Researcher: The target is a DUF1236 domain-containing protein from Hyphomicrobiales.

Target sequence: MIVESDVEPATVDFDINVGVAVPETVTLHPLPPRIIELVPAYRNYVYFILADGRIVIVEPSSHKVVYIIA

Starting nanobody sequence: QVQLQESGGGLVQAGGSLRLSCAASGNGSRFQVAGWYRQAPGKERELVAGIDSNGLTNYADSVKGRFTISRDNAKNTVYLQMNSLKPEDTAVYYCAVYIVGRGPSNSLVEYWGQGTQVTVSS

The two are predicted to dock like this:
């Protein structure tokens, strides 16, 4: 089974690090339910994918980066 | 094209141990999230354990303390160490991984292994 999220590559003008606020121009997507089953720590977060392939996990209320999956 | 190779299953007496491996190969095969599921005859497939590339882990209650999931990012391989095996652990074990598919839009792509049989005799 293939679970895909249609995510435009994000181009950002600054370094992405944990704790950095994500600009509102970046579209954030809900995580696939199976990923949350595999890693429940991601529950209630949203994500986007950088052009280099890194997955950025974001806390939706603060728009801050919580995890980066490299 | 990503390919998964599962190994390490077999027949073992109760109380014994097995180590399952799932190696991802092919262009763009670095996994971001991976895990193991199992399915016994006549039952629904169930989560066993999950891990991300940063080392965050999760386990089903039925295997906590007995099974350990781990990874080797350099080899694109995820492992399941199964200790203190019980007849109830008898099932086909499936590796599942998520990899970022690269293209005009990056996406999360799910891959499954073919399954490896684990049989625990009493």
């Amino acid at each position: 089974m293939i679970v895909e999220s249609d995510v435009e590559p994000a181009t950002v003008d600054f370094d992405i690090n944990v704790g950095v606020a994500v600009p509102e121009t970046v579209t954030l997507h809900p995580l696939p339910p199976r990923i949350i089953e595999l890693v429940p720590a991601y529950r209630n977060y949203v994500y986007f994918i950088l052009a280099d392939g890194r997955i950025v996990i974001v806390e939706p209320s603060s728009h801050k980066v919580v995890y980066i999956i490299a | 094209q990503v390919q998964l190779q599962e190994s390490g299953g077999g027949l073992v007496q109760a109380g014994g141990s097995l180590r399952l491996s799932c190696a991802a190969s092919g262009n763009g095969s670095r996994f971001q999230v991976a895990g193991w599921y199992r399915q016994a005859p006549g039952k629904e497939r169930e989560l066993v354990a999950g891990i991300d590339s940063n080392g965050l882990t999760n386990y089903a209650d039925s295997v906590k303390g007995r099974f350990t999931i781990s990874r080797d990012n350099a080899k694109n391989t995820v492992y399941l160490q199964m200790n203190s095996l019980k007849p109830e652990d008898t099932a086909v074990y499936y590796c599942a991984v998520y990899i970022v598919g690269r293209g005009p839009s990056n996406s999360l792509v799910e891959y499954w292994g073919q399954g490896t049989q684990v049989t625990v005799s009493s």

Modeller: Every structure and outcome here is a computed prediction, and none is a measurement.

Researcher: Is the binder's L56M variant expected to keep, gain or lose binding?

Modeller: It is likely to gain binding, and becomes the baseline. In the CDR2 loop, methionine rests against target V39 and Y67, as leucine does. Nearby, binder D52 and N54 gain hydrogen bonds to target Y67, so the flexible side chain may help its neighbours settle.

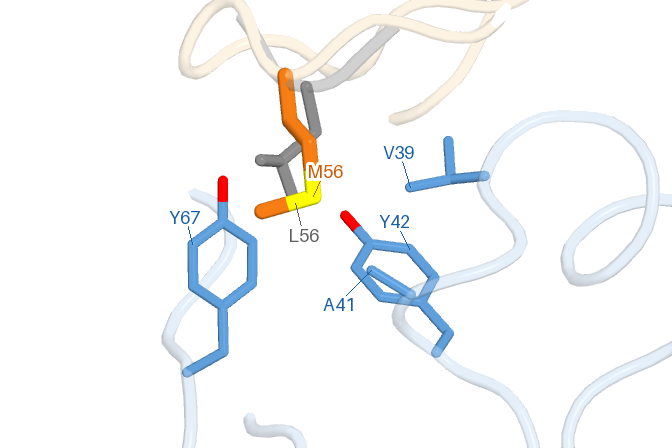
L56M beside target V39, A41, Y42 and Y67, with the old side chain gray, the new one orange and target residues blue. Only one of the repeated predictions is pictured each time, with dashes for its possible hydrogen bonds; a bond that most other predictions lack is treated as absent in the text.

Researcher: Is Q32N, in CDR1, deleterious to binding?

Modeller: No, it is predicted to be neutral, so glutamine stays. The shorter amide still touches target I55 and adds hydrogen bonds to the backbone of target G53, I69 and A70. Binder D52 loses contacts with target Y42 and Y67, which may cancel the benefit.

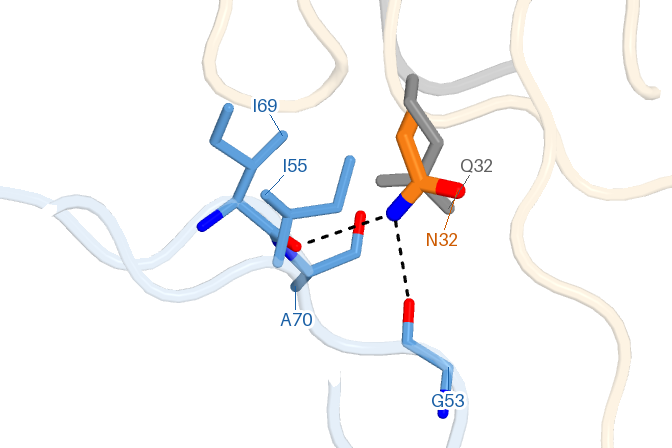
Q32N with target G53, I55, I69 and A70.

Researcher: Could S105R with N106G, both in CDR3, give a tighter hold?

Modeller: Yes, a tighter hold is predicted, and both carry forward. Neither serine nor arginine at 105 has a lasting target contact. Glycine at 106 gives up asparagine's hydrogen bond to the target L50 backbone and only grazes target V7, E8, P9 and I49. Elsewhere, binder Q32 gains contacts with target G53 and I69, and binder M56 reaches target A41. The loop may sit better, but neither substitution can be credited alone.

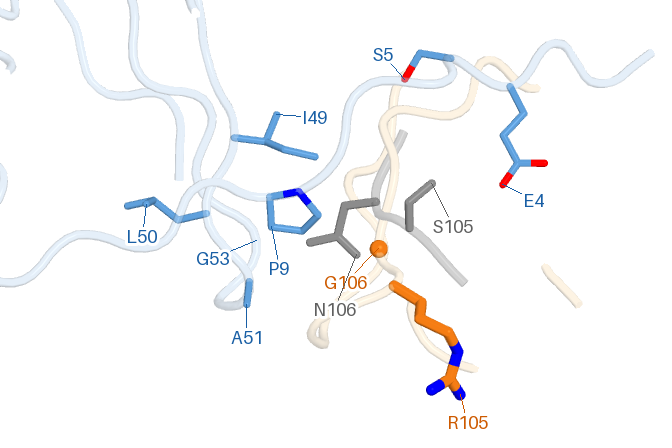
S105R and N106G with target E4, S5, P9, I49, L50 and A51.

Researcher: Is the effect of Y98R on affinity positive, negative or null?

Modeller: Strongly negative in the prediction. This CDR3 tyrosine lies against R34, I35 and L38 on a target helix. Arginine loses the L38 contact and puts a positive charge beside target R34, probably trading useful aromatic packing for repulsion.

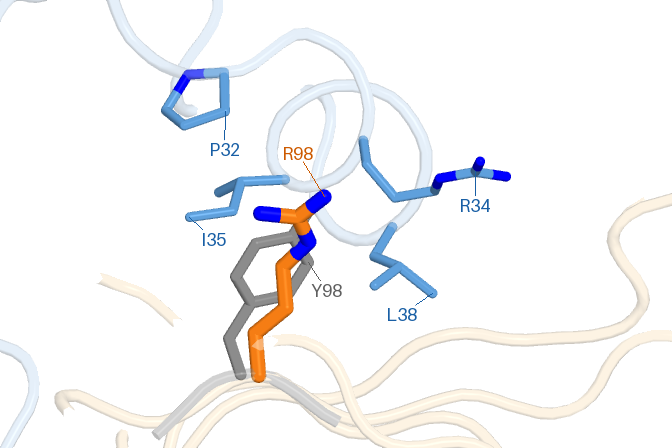
Y98R with target P32, R34, I35 and L38.

Researcher: Should a candidate with G50K and P104L keep, gain or lose binding?

Modeller: It is likely to lose binding. Binder G50, in CDR2, only brushes target L38. Lysine presses against that residue and forms a salt bridge with target E37, but binder V33 and Y37 lose their own L38 contacts. In CDR3, leucine drops proline's faint contacts with target P9 and A51. Either substitution could be responsible.

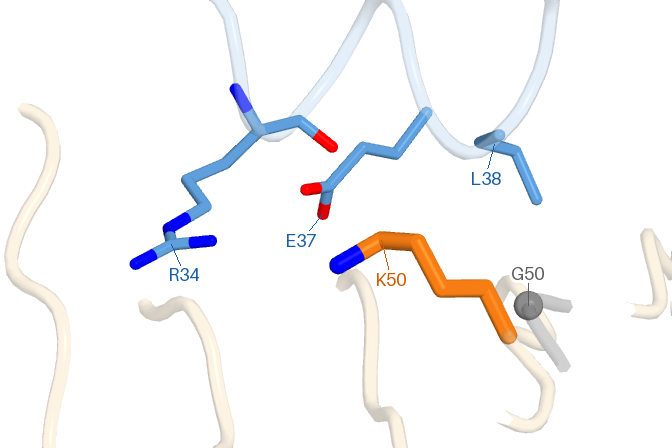
G50K with target R34, E37 and L38.

Researcher: Is G35R with N58S deleterious?

Modeller: Yes, it is predicted to be severely so. In the baseline, binder G35 in CDR1 skims target L38, while binder N58 in CDR2 touches target P40 and hydrogen-bonds to the target E37 backbone. The candidate cannot be placed reliably on the target, so crowding by arginine or loss of that bond remains conjecture.

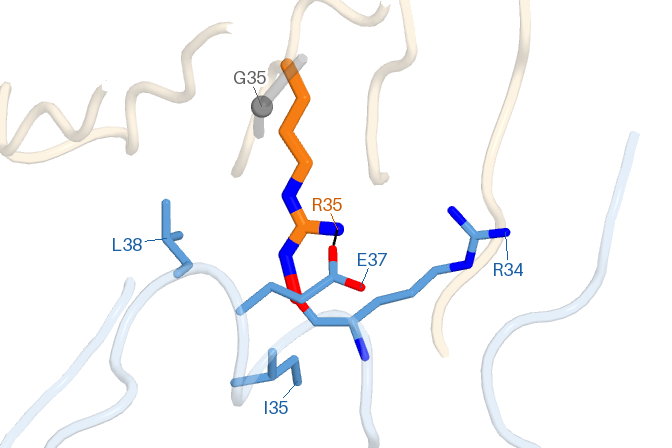
G35R with target R34, I35, E37 and L38.

Researcher: Could G50F with D52G tighten the hold?

Modeller: No, a far looser hold is expected. These CDR2 substitutions add a bulky ring where glycine sits near target L38 and remove the side chain that hydrogen-bonds to target Y42. No trustworthy bound arrangement emerges, and their effects cannot be separated.

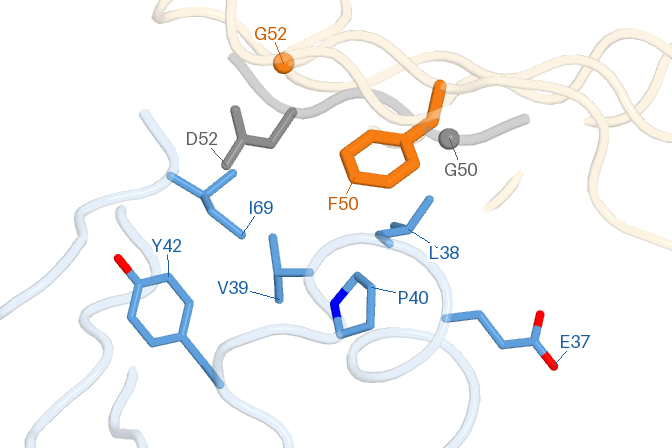
G50F and D52G with target E37, L38, V39, P40, Y42 and I69.

Researcher: Is the effect of G103S positive, negative or null?

Modeller: Negative for predicted affinity. This CDR3 glycine makes a backbone-to-backbone hydrogen bond with target A51. Serine bonds to target E4 instead, and binder R102 stops packing against target D52. Glycine may allow a loop shape that serine disfavors.

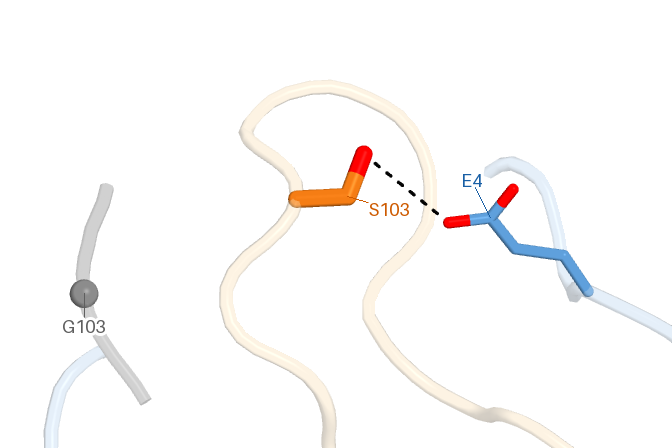
G103S with target E4, the old binder superimposed on the new pose.

Researcher: Does reverting with M56L keep, gain or lose binding?

Modeller: It is likely to lose binding. In this baseline, methionine spans target V39, A41, Y42 and Y67, whereas leucine reaches only V39 and Y67. The longer, unbranched chain seems to cover this hydrophobic patch better, and it stays.

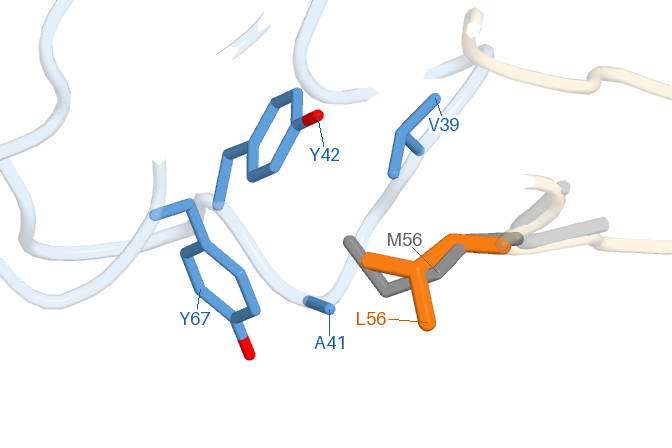
M56L with target V39, A41, Y42 and Y67.

Researcher: Is S107L, in CDR3, deleterious?

Modeller: No, it is modelled as neutral, and the baseline stands. Serine's hydrogen bond to target E4 gives way to leucine lying against target D6, and the binder L108 backbone loses a bond to target S5. A hydrophobic side chain probably has little to offer this acidic stretch.

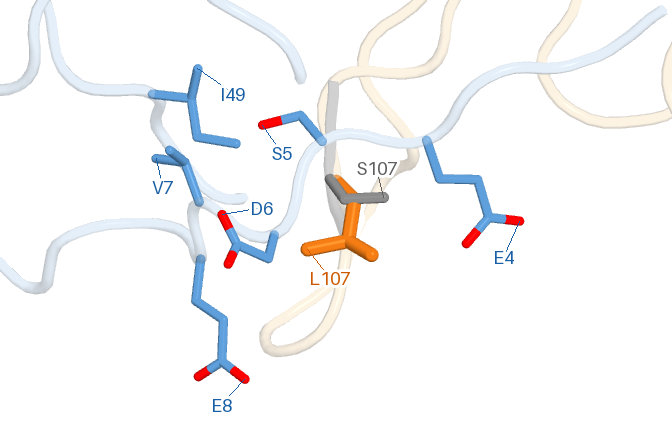
S107L with target E4, S5, D6 and E8.

Researcher: Could S107R give a tighter hold?

Modeller: Yes, the predicted hold is tighter, and this candidate becomes the baseline. In place of serine's bond to target E4, arginine extends along target E4, D6 and E8 and forms a salt bridge with E8. Since leucine brings no gain here, charge and reach probably matter more than added bulk.

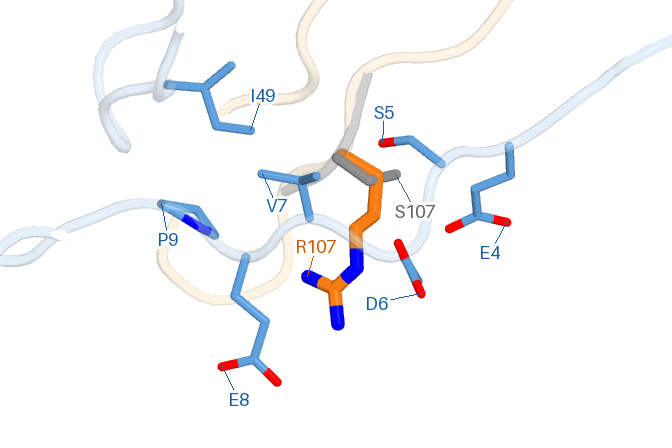
S107R with target E4, S5, D6, V7 and E8.

Researcher: Is the effect of G50A on affinity positive, negative or null?

Modeller: The computed effect is negative. Alanine makes fuller contact with target L38 than glycine does, and binder L47, N58 and L108 gain contacts too. Those additions do not explain the decline.

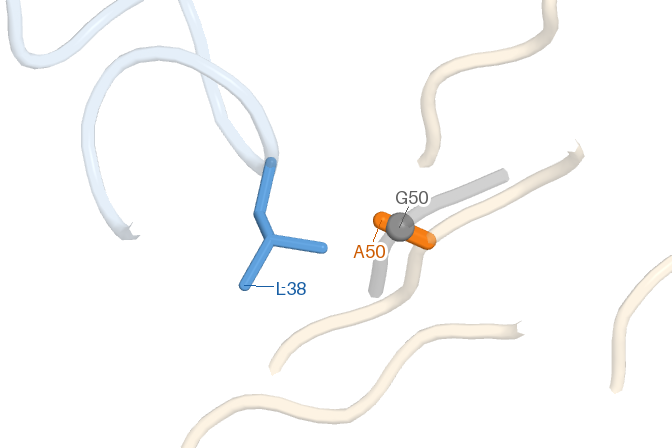
G50A with target L38.

Researcher: Is G50Y expected to keep, gain or lose binding?

Modeller: It is likely to lose a great deal. Tyrosine meets target L38 and V39, but binder V33 comes away from L38, and binder Y37 loses its packing against target R34 and its hydrogen bond to target E37. With even alanine faring worse, position 50 appears to have little room for a side chain.

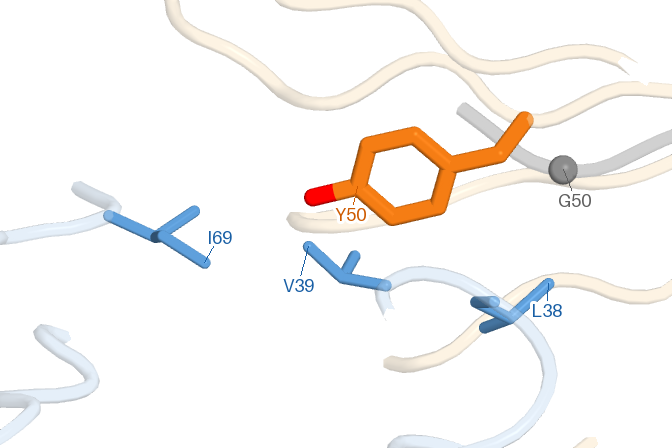
G50Y with target L38, V39 and I69.

Researcher: Is S53F, in CDR2, deleterious?

Modeller: Yes, highly deleterious in the prediction. Serine hydrogen-bonds to the backbone of target A70, while phenylalanine instead leans on target Y42, Y67 and I69. Binder Q32 loses target G53 and I55, and binder L47 loses target E37, suggesting that accommodating the ring shifts the wider interface.

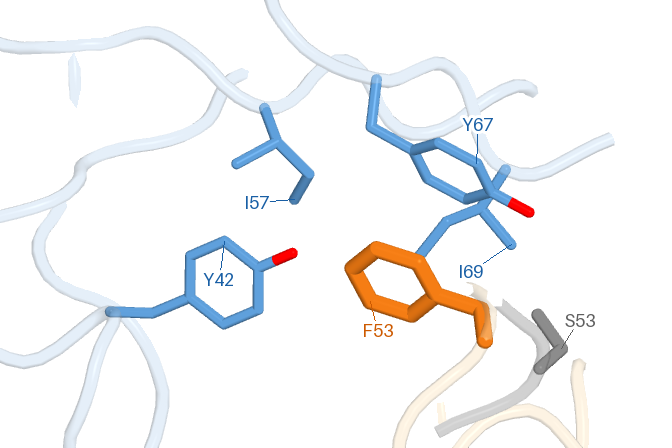
S53F with target Y42, I57, Y67 and I69, the old binder superimposed on the new pose.

Researcher: Could N58V tighten the hold?

Modeller: No, a looser hold is predicted. Valine touches target L38 but gives up asparagine's contact with target P40, and its side chain cannot hydrogen-bond to the target E37 backbone. Binder Y37 also loses packing, and binder D52 its bond to target Y42. The amide may help align this face of the binder.

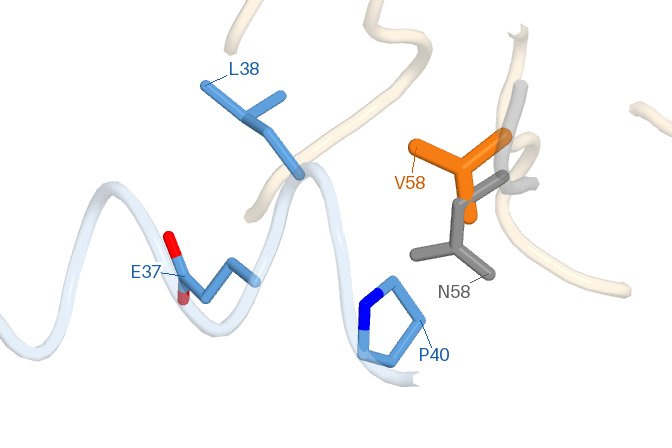
N58V with target E37, L38 and P40.

Researcher: Is the effect of G106L positive, negative or null?

Modeller: Strongly negative for modelled affinity. Where glycine makes only glancing contact, leucine sits against target P9, I49 and A51. However, binder Q32 and V100 lose contacts with target G53, and binder R102 no longer packs against target D52. The extra bulk may push CDR3 out of place.

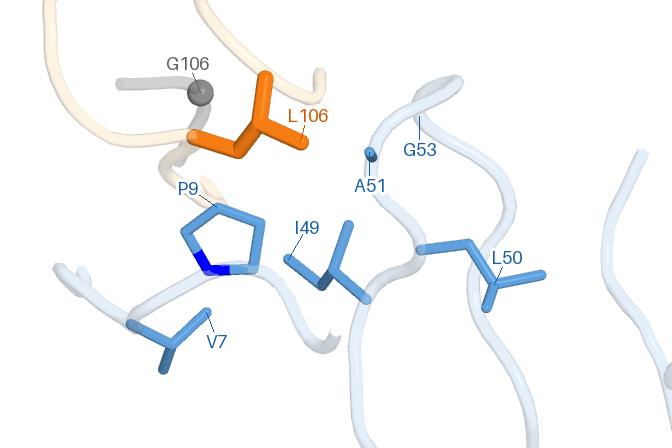
G106L with target V7, P9, I49, A51 and G53.

Researcher: Should R102K keep, gain or lose binding?

Modeller: It is likely to keep it, and arginine stays. Lysine preserves this CDR3 position's positive charge and its contact with target D52, but lacks the hydrogen bond to that residue's backbone. That bond therefore seems dispensable.

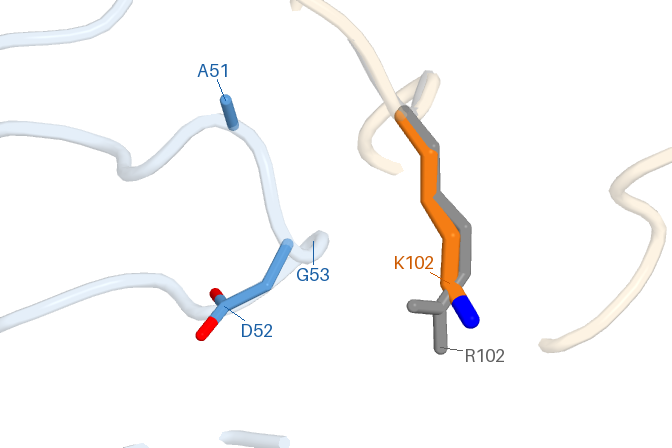
R102K with target A51, D52 and G53.

Researcher: Which design is best overall?

Modeller: The one carrying L56M, S105R, N106G and S107R. It is predicted to be far better than the starting nanobody, with a confidently modelled interface.

Final sequence: QVQLQESGGGLVQAGGSLRLSCAASGNGSRFQVAGWYRQAPGKERELVAGIDSNGMTNYADSVKGRFTISRDNAKNTVYLQMNSLKPEDTAVYYCAVYIVGRGPRGRLVEYWGQGTQVTVSS

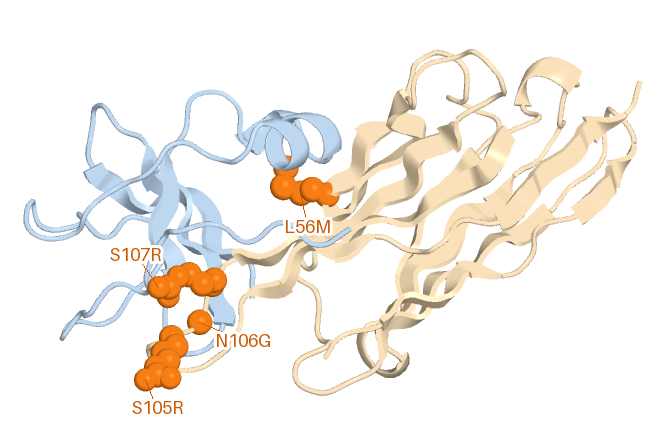
The final complex, with the target pale blue, the binder pale orange and side chains that differ from the start as orange spheres.

Researcher: What does this target want from a binder?

Modeller: Against the target helix bearing R34, E37 and L38, the predictions favor aromatic packing from binder Y98. Framework Y37 shares that surface, and binder E110 forms a salt bridge with target R34, though neither is varied here. In CDR2, they favor flexible, hydrophobic methionine at 56 over target V39, Y42 and Y67, with polar S53 and N58 bonding to the target backbone. In CDR3, they favor arginine at 107 beside the target's acidic E4, D6 and E8, and accept arginine or lysine at 102.

They also favor glycine at binder positions 50, 103 and 106. The things to avoid are a positive side chain at 98, a large ring at 53, valine at 58 and bulk at those glycines. A larger side chain often gains contacts of its own while the rest of the binder loses them, so each substitution needs judging across the whole interface.